# Shaping a nanobody against a ribosomal-protein-alanine acetyltransferase

The target was a ribosomal-protein-alanine acetyltransferase from Gammaproteobacteria. Its binding site comprised one face of a helix, the neighboring strands and a loop at the C-terminus.

Target sequence: MIIRPLAVTDAPLVHDFFVRNWHHLKPWVPQLAVSYKDAAQCASGVTRLVEAAQSGSSIRFLLLTDDQTQLVASCTLSQIVHGPFQACYMGYDIDAAYEGKGLMRALCQHAIAHAFGPLKLHRIMANYMPHNNRSARLLKRLGFKIEGVAQNYLEINGRWENHVLTALTHHQSPTSRFQ

Starting nanobody (VHH) sequence: EVQLVESGGGLVQAGDSLRLSCTASGRDIIILIAAWFRQAPGKEREFVSVIYWSTGATDYADSVRGRFSISADSAKNTVYLQMNSLKPEDTAVYYCAVEVLEIDLEYDYATVYVHWGQGTQVTVSS

Backbone model:
């Protein structure tokens, strides 16, 4: 398997991932993401994400099969803000066939290391719907702490859903994982 | 069963250059982060340089910034440390360390491990 940043040429892989996993993702995806079922709108979205990475406001890491023909998982750092805030949001998804194998955790760990290392951030926020037990367990294992509940946080399947708010803060050197 | 093979150390004069290499062997691994550390006699091991494999982002200890350069060859699973303008205070055993994602082919269980090389001696005489 390969881990690398999203490139513009990955739009077909992103679209295929979304279409293959739509029934699995549908309960959890924001309303605006539904447009990615359309290949042209997905390609436009990928272009915008690559532009955001070039400007430093976002970065999406992909986990791919060795032949790079299949997208397995992604982890996105978004709304990267420097200065006194030094924070971002983290979102993630994984192909249903690859769940429960430690892959999502490993990809998130890599994105977190990038946020606290190269990006020099202090804080990462990750939010989930209260009944999303897999996200709750993943974020706890990654060291995220619950900070509250946001009312009507995102529109999902035509409803404004509450989210549990979590964050991870950086208290160690960028290379502490080697200690 | 990832194994690290370090090479490139030796004895040189102040002002000389050396290039260290560290190759990770193993099947079904993804290198995530690679780093160099060093330990001089009677001192604690210290950070030298790091490279983030997916983005190519790098960082350096202040004592080596501008003189040392870390790079990677993904096709060979190899990390390099180019050491220029060497000083006697650079004398140490240099260790590579890698963080790898190792994928178990059985029921697809992946785990992140840290591996250390055995070290290579660099001696800079005045």
């Amino acid at each position: 398997m390969i881990i690398r940043p999203l490139a513009v040429t990955d739009a077909p892989l992103v679209h295929d991932f979304f279409v293959r996993n739509w029934h699995h993702l549908k309960p959890w995806v924001p309303q605006l993401a539904v447009s990615y079922k359309d290949a042209a709108q997905c390609a436009s979205g990928v272009t915008r994400l690559v532009e955001a990475a070039q400007s430093g406001s976002s970065i999406r890491f992909l986990l791919l099969t060795d032949d790079q023909t299949q997208l397995v998982a992604s982890c996105t750092l978004s709304q990267i803000v420097h200065g006194p805030f030094q924070a971002c949001y983290m979102g993630y998804d994984i192909d249903a066939a690859y769940e429960g194998k430690g892959l999502m955790r490993a990809l998130c760990q890599h994105a977190i290391a990038h946020a606290f290392g190269p990006l020099k951030l202090h804080r990462i926020m990750a939010n989930y719907m209260p009944h999303n037990n897999r996200s709750a367990r993943l974020l706890k294992r990654l060291g995220f702490k619950i900070e509250g509940v946001a009312q009507n946080y995102l529109e999902i399947n035509g409803r404004w859903e509450n989210h549990v708010l979590t964050a991870l803060t950086h208290h160690q050197s960028p290379t502490s994982r080697f200690q | 069963e990832v194994q690290l093979v370090e090479s490139g150390g030796g004895l040189v004069q102040a002002g000389d250059s050396l290039r260290l290499s560290c190759t990770a062997s193993g099947r079904d691994i993804i290198i995530l982060i690679a780093a160099w550390f060093r330990q001089a006699p009677g001192k604690e091991r210290e950070f030298v340089s790091v490279i983030y494999w997916s983005t190519g982002a790098t960082d350096y200890a202040d004592s080596v910034r501008g003189r040392f350069s870390i790079s990677a060859d993904s096709a060979k699973n190899t990390v390099y440390l180019q050491m220029n303008s060497l000083k006697p205070e650079d004398t140490a055993v240099y260790y590579c360390a890698v963080e790898v994602l190792e994928i178990d082919l059985e029921y697809d269980y992946a785990t992140v491990y840290v591996h250390w090389g055995q070290g290579t001696q660099v001696t800079v005489s005045s």

Numbering runs sequentially along each chain and follows no antibody scheme. All structures and effects on binding described here were inferred by computation, not observed in experiments.

In the starting model, the binder's CDR1 reached the target's N-terminus, CDR2 lay near target H110, H114 and P118, and CDR3 ran past target K101 and A106. Framework and CDR residues together surrounded target F178. Each variant was made from, and compared with, the working design, meaning the best design up to that point.

## CDR2 at the helix end, and the periphery of CDR3

The change Y52L in CDR2 made the nanobody far less likely to bind, by the model. Binder Y52 had rested against target A113 and P118, at the end of the helix, and with leucine the complex could not be placed reliably. Aromatic rings often stack well on proline, and a shorter, branched side chain probably could not supply that flat surface.

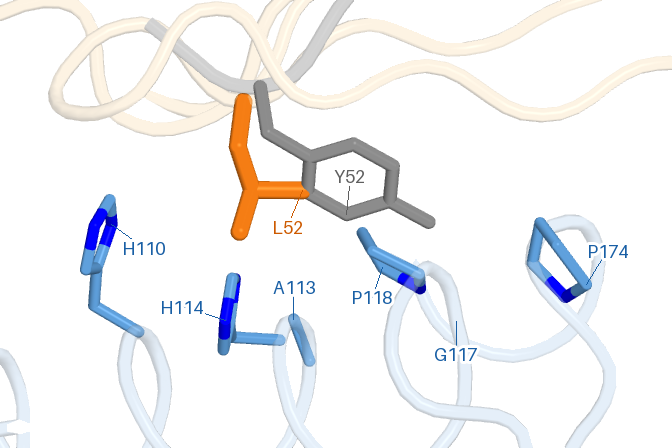
Y52L near target H110, A113, H114, G117, P118 and P174, with the old side chain in gray, the new one in orange and target residues in blue. The close-ups each come from a single predicted structure, whose polar contacts are dashed; the text counts only contacts that most of the models share.

With Y107S in CDR3, predicted affinity was much higher. The tyrosine had only grazed target K101, and the serine made no lasting contact, but nearby binder Y109 gained packing against target G102. Removing a bulky, little-used ring may have let the loop settle more comfortably. Y107S was carried forward.

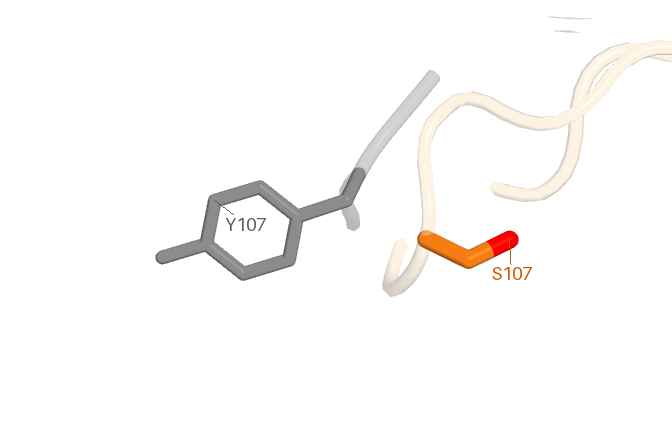
Y107S, with no target residue close enough to be drawn.

Back in CDR2, Y52W left predicted affinity about the same. Tryptophan kept the contact with target P118, gave up A113 and reached G117 and P174. This suggested that another aromatic face could do the tyrosine's job, although the larger ring brought no clear advantage. The working design kept Y52.

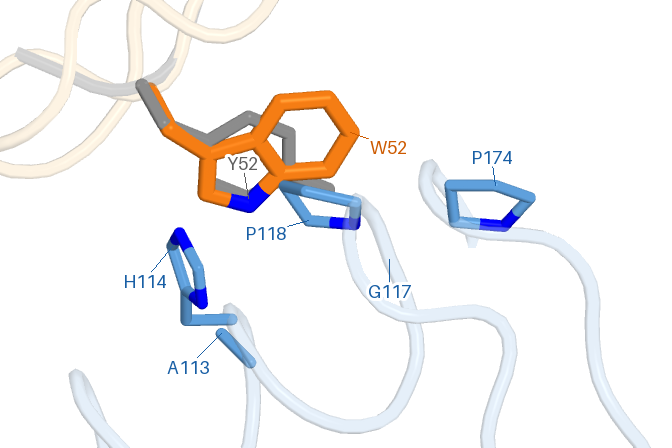
Y52W with target A113, H114, G117, P118 and P174.

Y52D was far inferior by the score. Where tyrosine had covered target A113 and P118, aspartate left the model without a dependable binding arrangement. A small carboxylate is costly to remove from water, and this nonpolar patch presumably offered little in return.

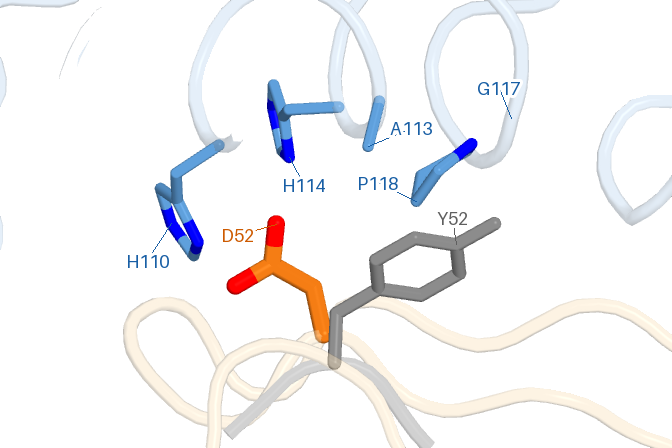
Y52D beside target H110, A113, H114, G117 and P118.

Further along CDR2, D59T was expected to reduce affinity. Binder D59 had formed a salt bridge with target K120, whereas threonine found no stable partner. The lost charge pair was the likely cost, and D59 stayed. Aspartate thus appeared useful opposite a lysine, though poorly suited to the proline patch nearby.

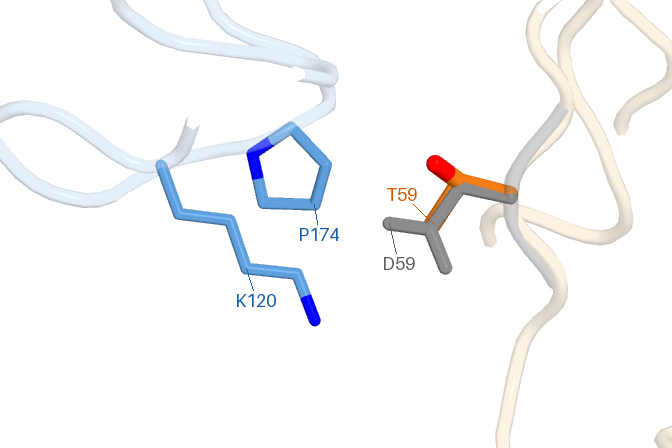
D59T with target K120 and P174.

## The helix face around target A106

V112L in CDR3 was expected to hurt binding greatly. Valine had touched target A106; leucine kept that contact and added Q109, while binder L32 gained target I3. These contacts did not explain the result. The longer side chain may have fitted awkwardly, or the loop may have depended on valine's branching close to the backbone. The change was not kept.

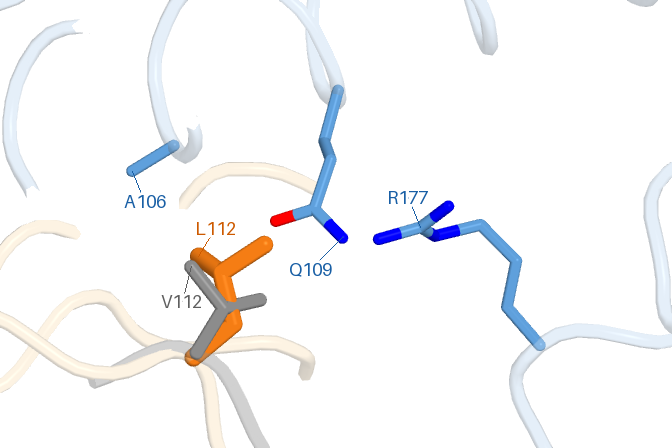
V112L near target A106, Q109 and R177.

In CDR1, L32F was expected to enhance affinity. Leucine had leaned on target H110 alone, while phenylalanine spanned I3, A106 and H110, plausibly filling a largely nonpolar space between strand and helix.

Other contacts shifted too: binder Y52 moved from target A113 to G117, binder I33 lost target R177, and binder S54 lost target F61. L32F joined Y107S in the working design.

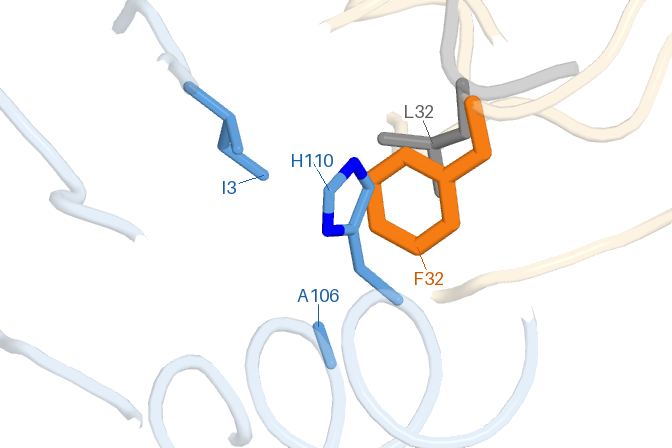
L32F with target I3, A106 and H110.

## The two ends of the helix

Tried again with F32 in place, Y52W was about equal by the score. Tyrosine and tryptophan both lay against target G117 and P118, so the larger ring engaged nothing new. Tyrosine was again retained.

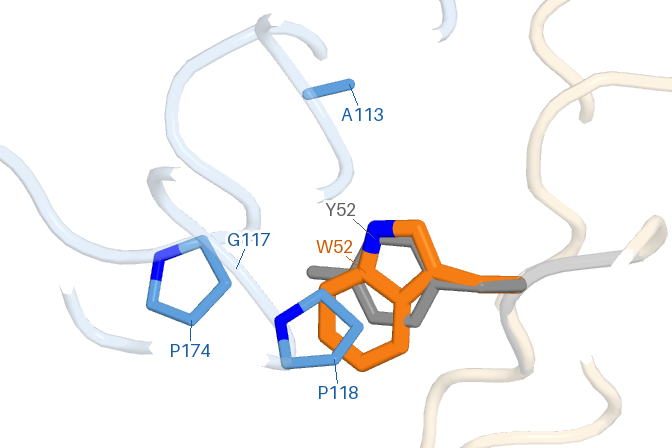
Y52W beside target A113, G117, P118 and P174.

Predicted affinity was lower with D108G in CDR3. In the working design, binder D108 formed a salt bridge with target K101, just before the helix. Glycine only brushed that lysine, and binder Y52 also lost touch with target G117. Removing the charge probably accounted for the decline, perhaps together with the extra flexibility that glycine gives a loop. D108 was kept.

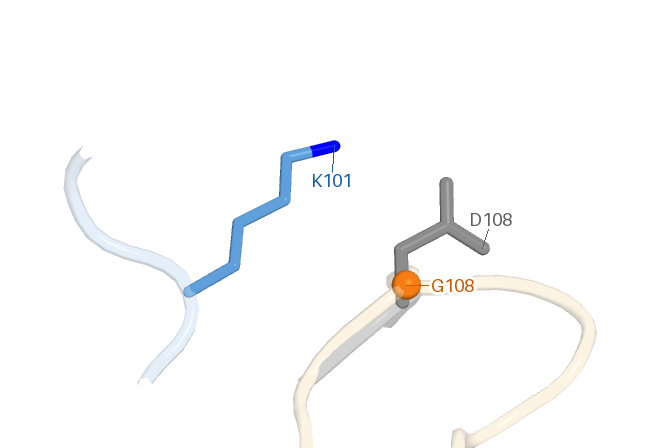
D108G with target K101.

Repeating Y52D on this working design made binding far less likely, by the model. The ring's packing against target G117 and P118 gave way to a complex whose geometry was uncertain. The same result in both backgrounds strengthened the inference that this patch favored a broad aromatic surface.

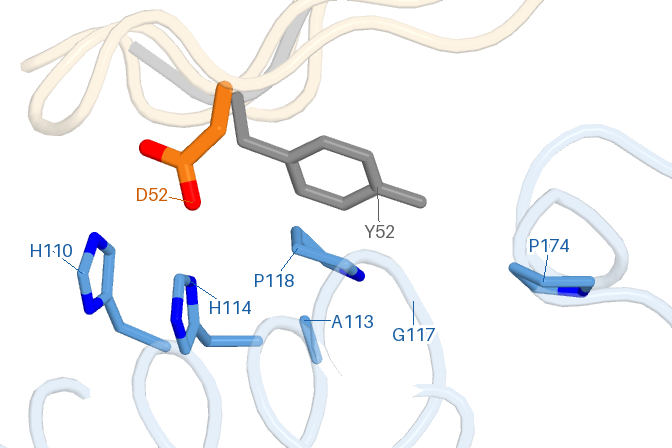
Y52D, with the variant laid onto the earlier design's pose, near target H110, A113, H114, G117, P118 and P174.

## The C-terminal loop and the space between strand and helix

The CDR3 variant V114F was inferior by the score. Valine had contacted target F178, and phenylalanine reached both R177 and F178. However, binder I33 lost its packing against target F178, as did binder E99 against target R177 and binder Y52 against target G117. The added ring may have crowded an already well-enclosed F178 and displaced its other partners.

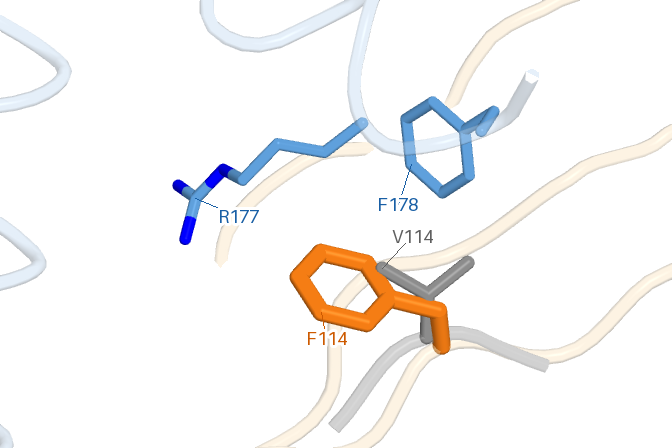
V114F next to target R177 and F178.

F32K in CDR1 was expected to reduce affinity sharply. Phenylalanine had bridged target I3, A106 and H110, but the lysine variant had no trustworthy placement on the target. Lysine would probably have brought a charge into a sheltered space with no acidic partner among those residues.

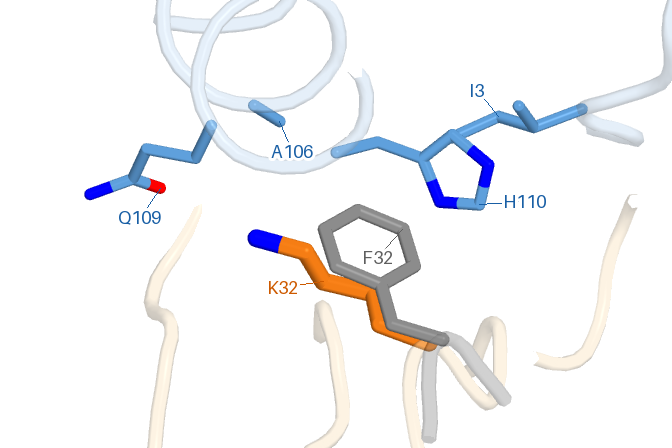
F32K among target I3, A106, Q109 and H110.

With E99H in CDR3, predicted affinity was much lower. Glutamate had lain against target R177 and F178 and formed a salt bridge with the arginine. Histidine kept only F178, and the binder's framework residues F47 and V50 lost contact with target T175. A mostly neutral histidine cannot replace a carboxylate opposite arginine, so the change likely loosened the hold on the C-terminal loop.

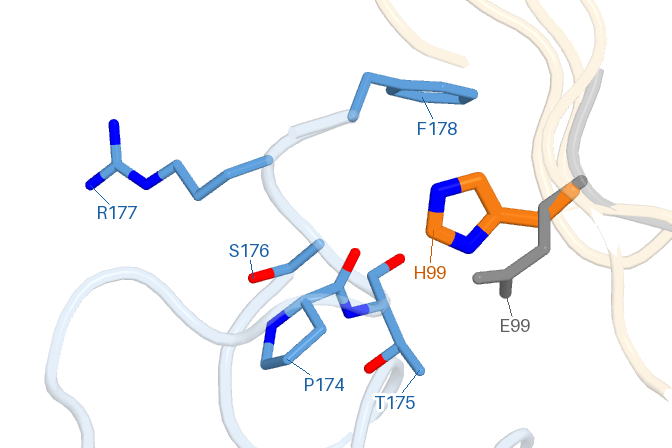
E99H with target P174, T175, S176, R177 and F178.

V114E was expected neither to help nor to hurt appreciably, and valine stayed. Glutamate still touched target F178, and binder F32 gained target Q109. Meanwhile, binder F47 and V50 lost target T175, and binder E99 lost its packing against target R177.

A flexible glutamate may have fitted where the rigid phenylalanine did not, with its charge turned toward water. Because the T175 contacts disappeared here without a net penalty, the missing salt bridge became the more persuasive explanation for E99H.

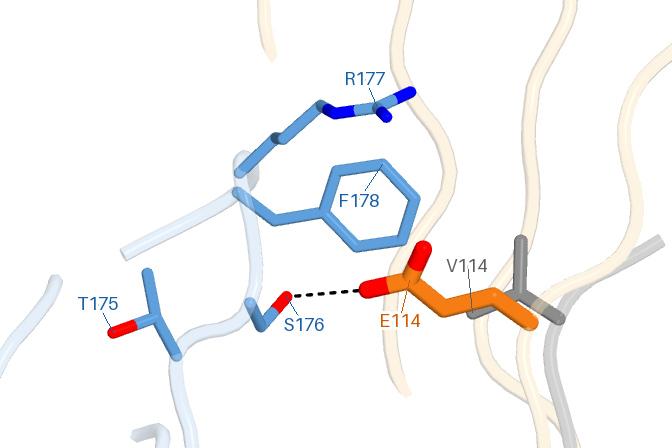
V114E alongside target T175, S176, R177 and F178.

F32Y was far inferior by the score. Tyrosine remained against target I3 and H110, but packing against A106 was replaced by a hydrogen bond to that residue's backbone. Binder V50 also lost target T175. The new bond may not have repaid the cost of burying a hydroxyl and making room for it. Together with F32K, this pointed to a preference for nonpolar side chains, and F32 remained.

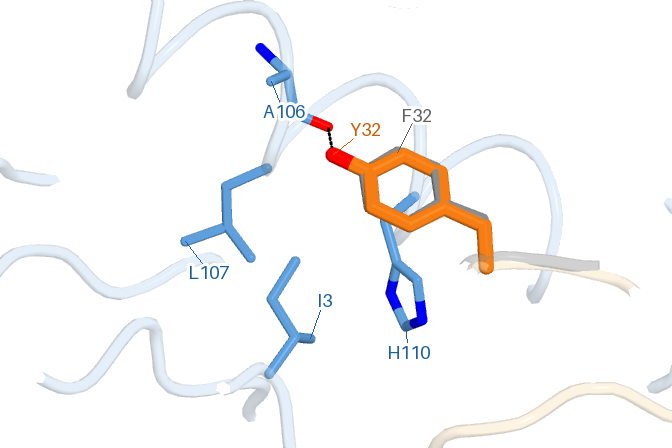
F32Y with target I3, A106, L107 and H110.

## CDR2 against target F61 and H114

T55V in CDR2 made the nanobody more likely to bind, by the model. Both side chains sat against target F61 and H114, and with valine in place binder F32 also reached target Q109. Valine has nearly the shape of threonine, with a methyl group replacing the hydroxyl, so it probably offered those rings a better-matched surface without needing more room. The change was kept.

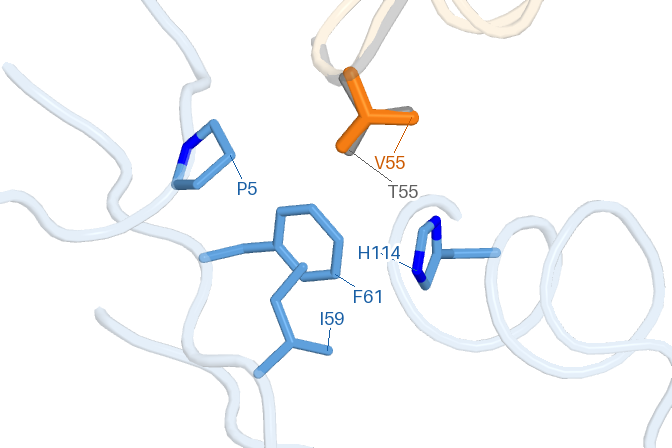
T55V near target P5, I59, F61 and H114.

## The interface as a whole

The best design overall combined L32F, T55V and Y107S. Its predicted affinity was much higher than that of the starting nanobody, and its interface was modelled with confidence.

Final sequence: EVQLVESGGGLVQAGDSLRLSCTASGRDIIIFIAAWFRQAPGKEREFVSVIYWSVGATDYADSVRGRFSISADSAKNTVYLQMNSLKPEDTAVYYCAVEVLEIDLESDYATVYVHWGQGTQVTVSS

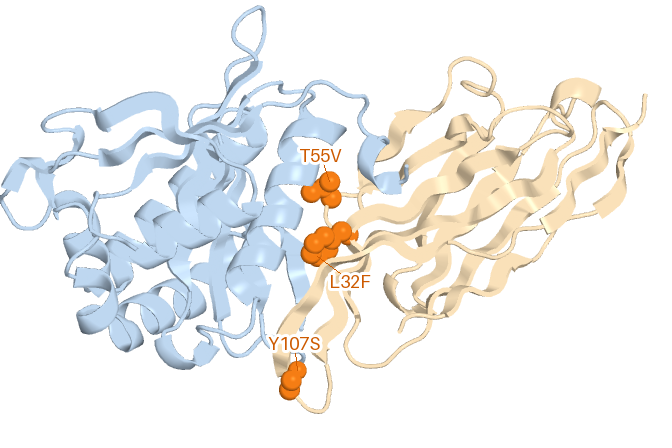
The whole final complex, with the target in pale blue, the binder in pale orange and the side chains that differ from the start as orange spheres.

Along the target's helix and strands, the predictions favored well-fitted hydrophobic surfaces. These were phenylalanine at binder position 32 against target I3, A106 and H110, valine at 55 against target F61 and H114, and tyrosine or tryptophan at 52 over target P118. They also favored acidic residues at binder positions 59, 99 and 108, opposite target K120, R177 and K101 respectively, although the last pairing did not appear in the final model.

Target F178 remained enclosed by binder I33, F37, A97, V114 and W116. Of these, only position 114 was varied, and it accepted valine or glutamate. Elsewhere in CDR3, the model preferred serine to tyrosine at 107 and valine to leucine at 112.

By these predictions, the changes to avoid were removing the ring at binder position 52, placing a charge or hydroxyl at 32, giving up the salt bridges, and adding hydrophobic bulk at 112 or 114, even when the larger side chain touched more of the target.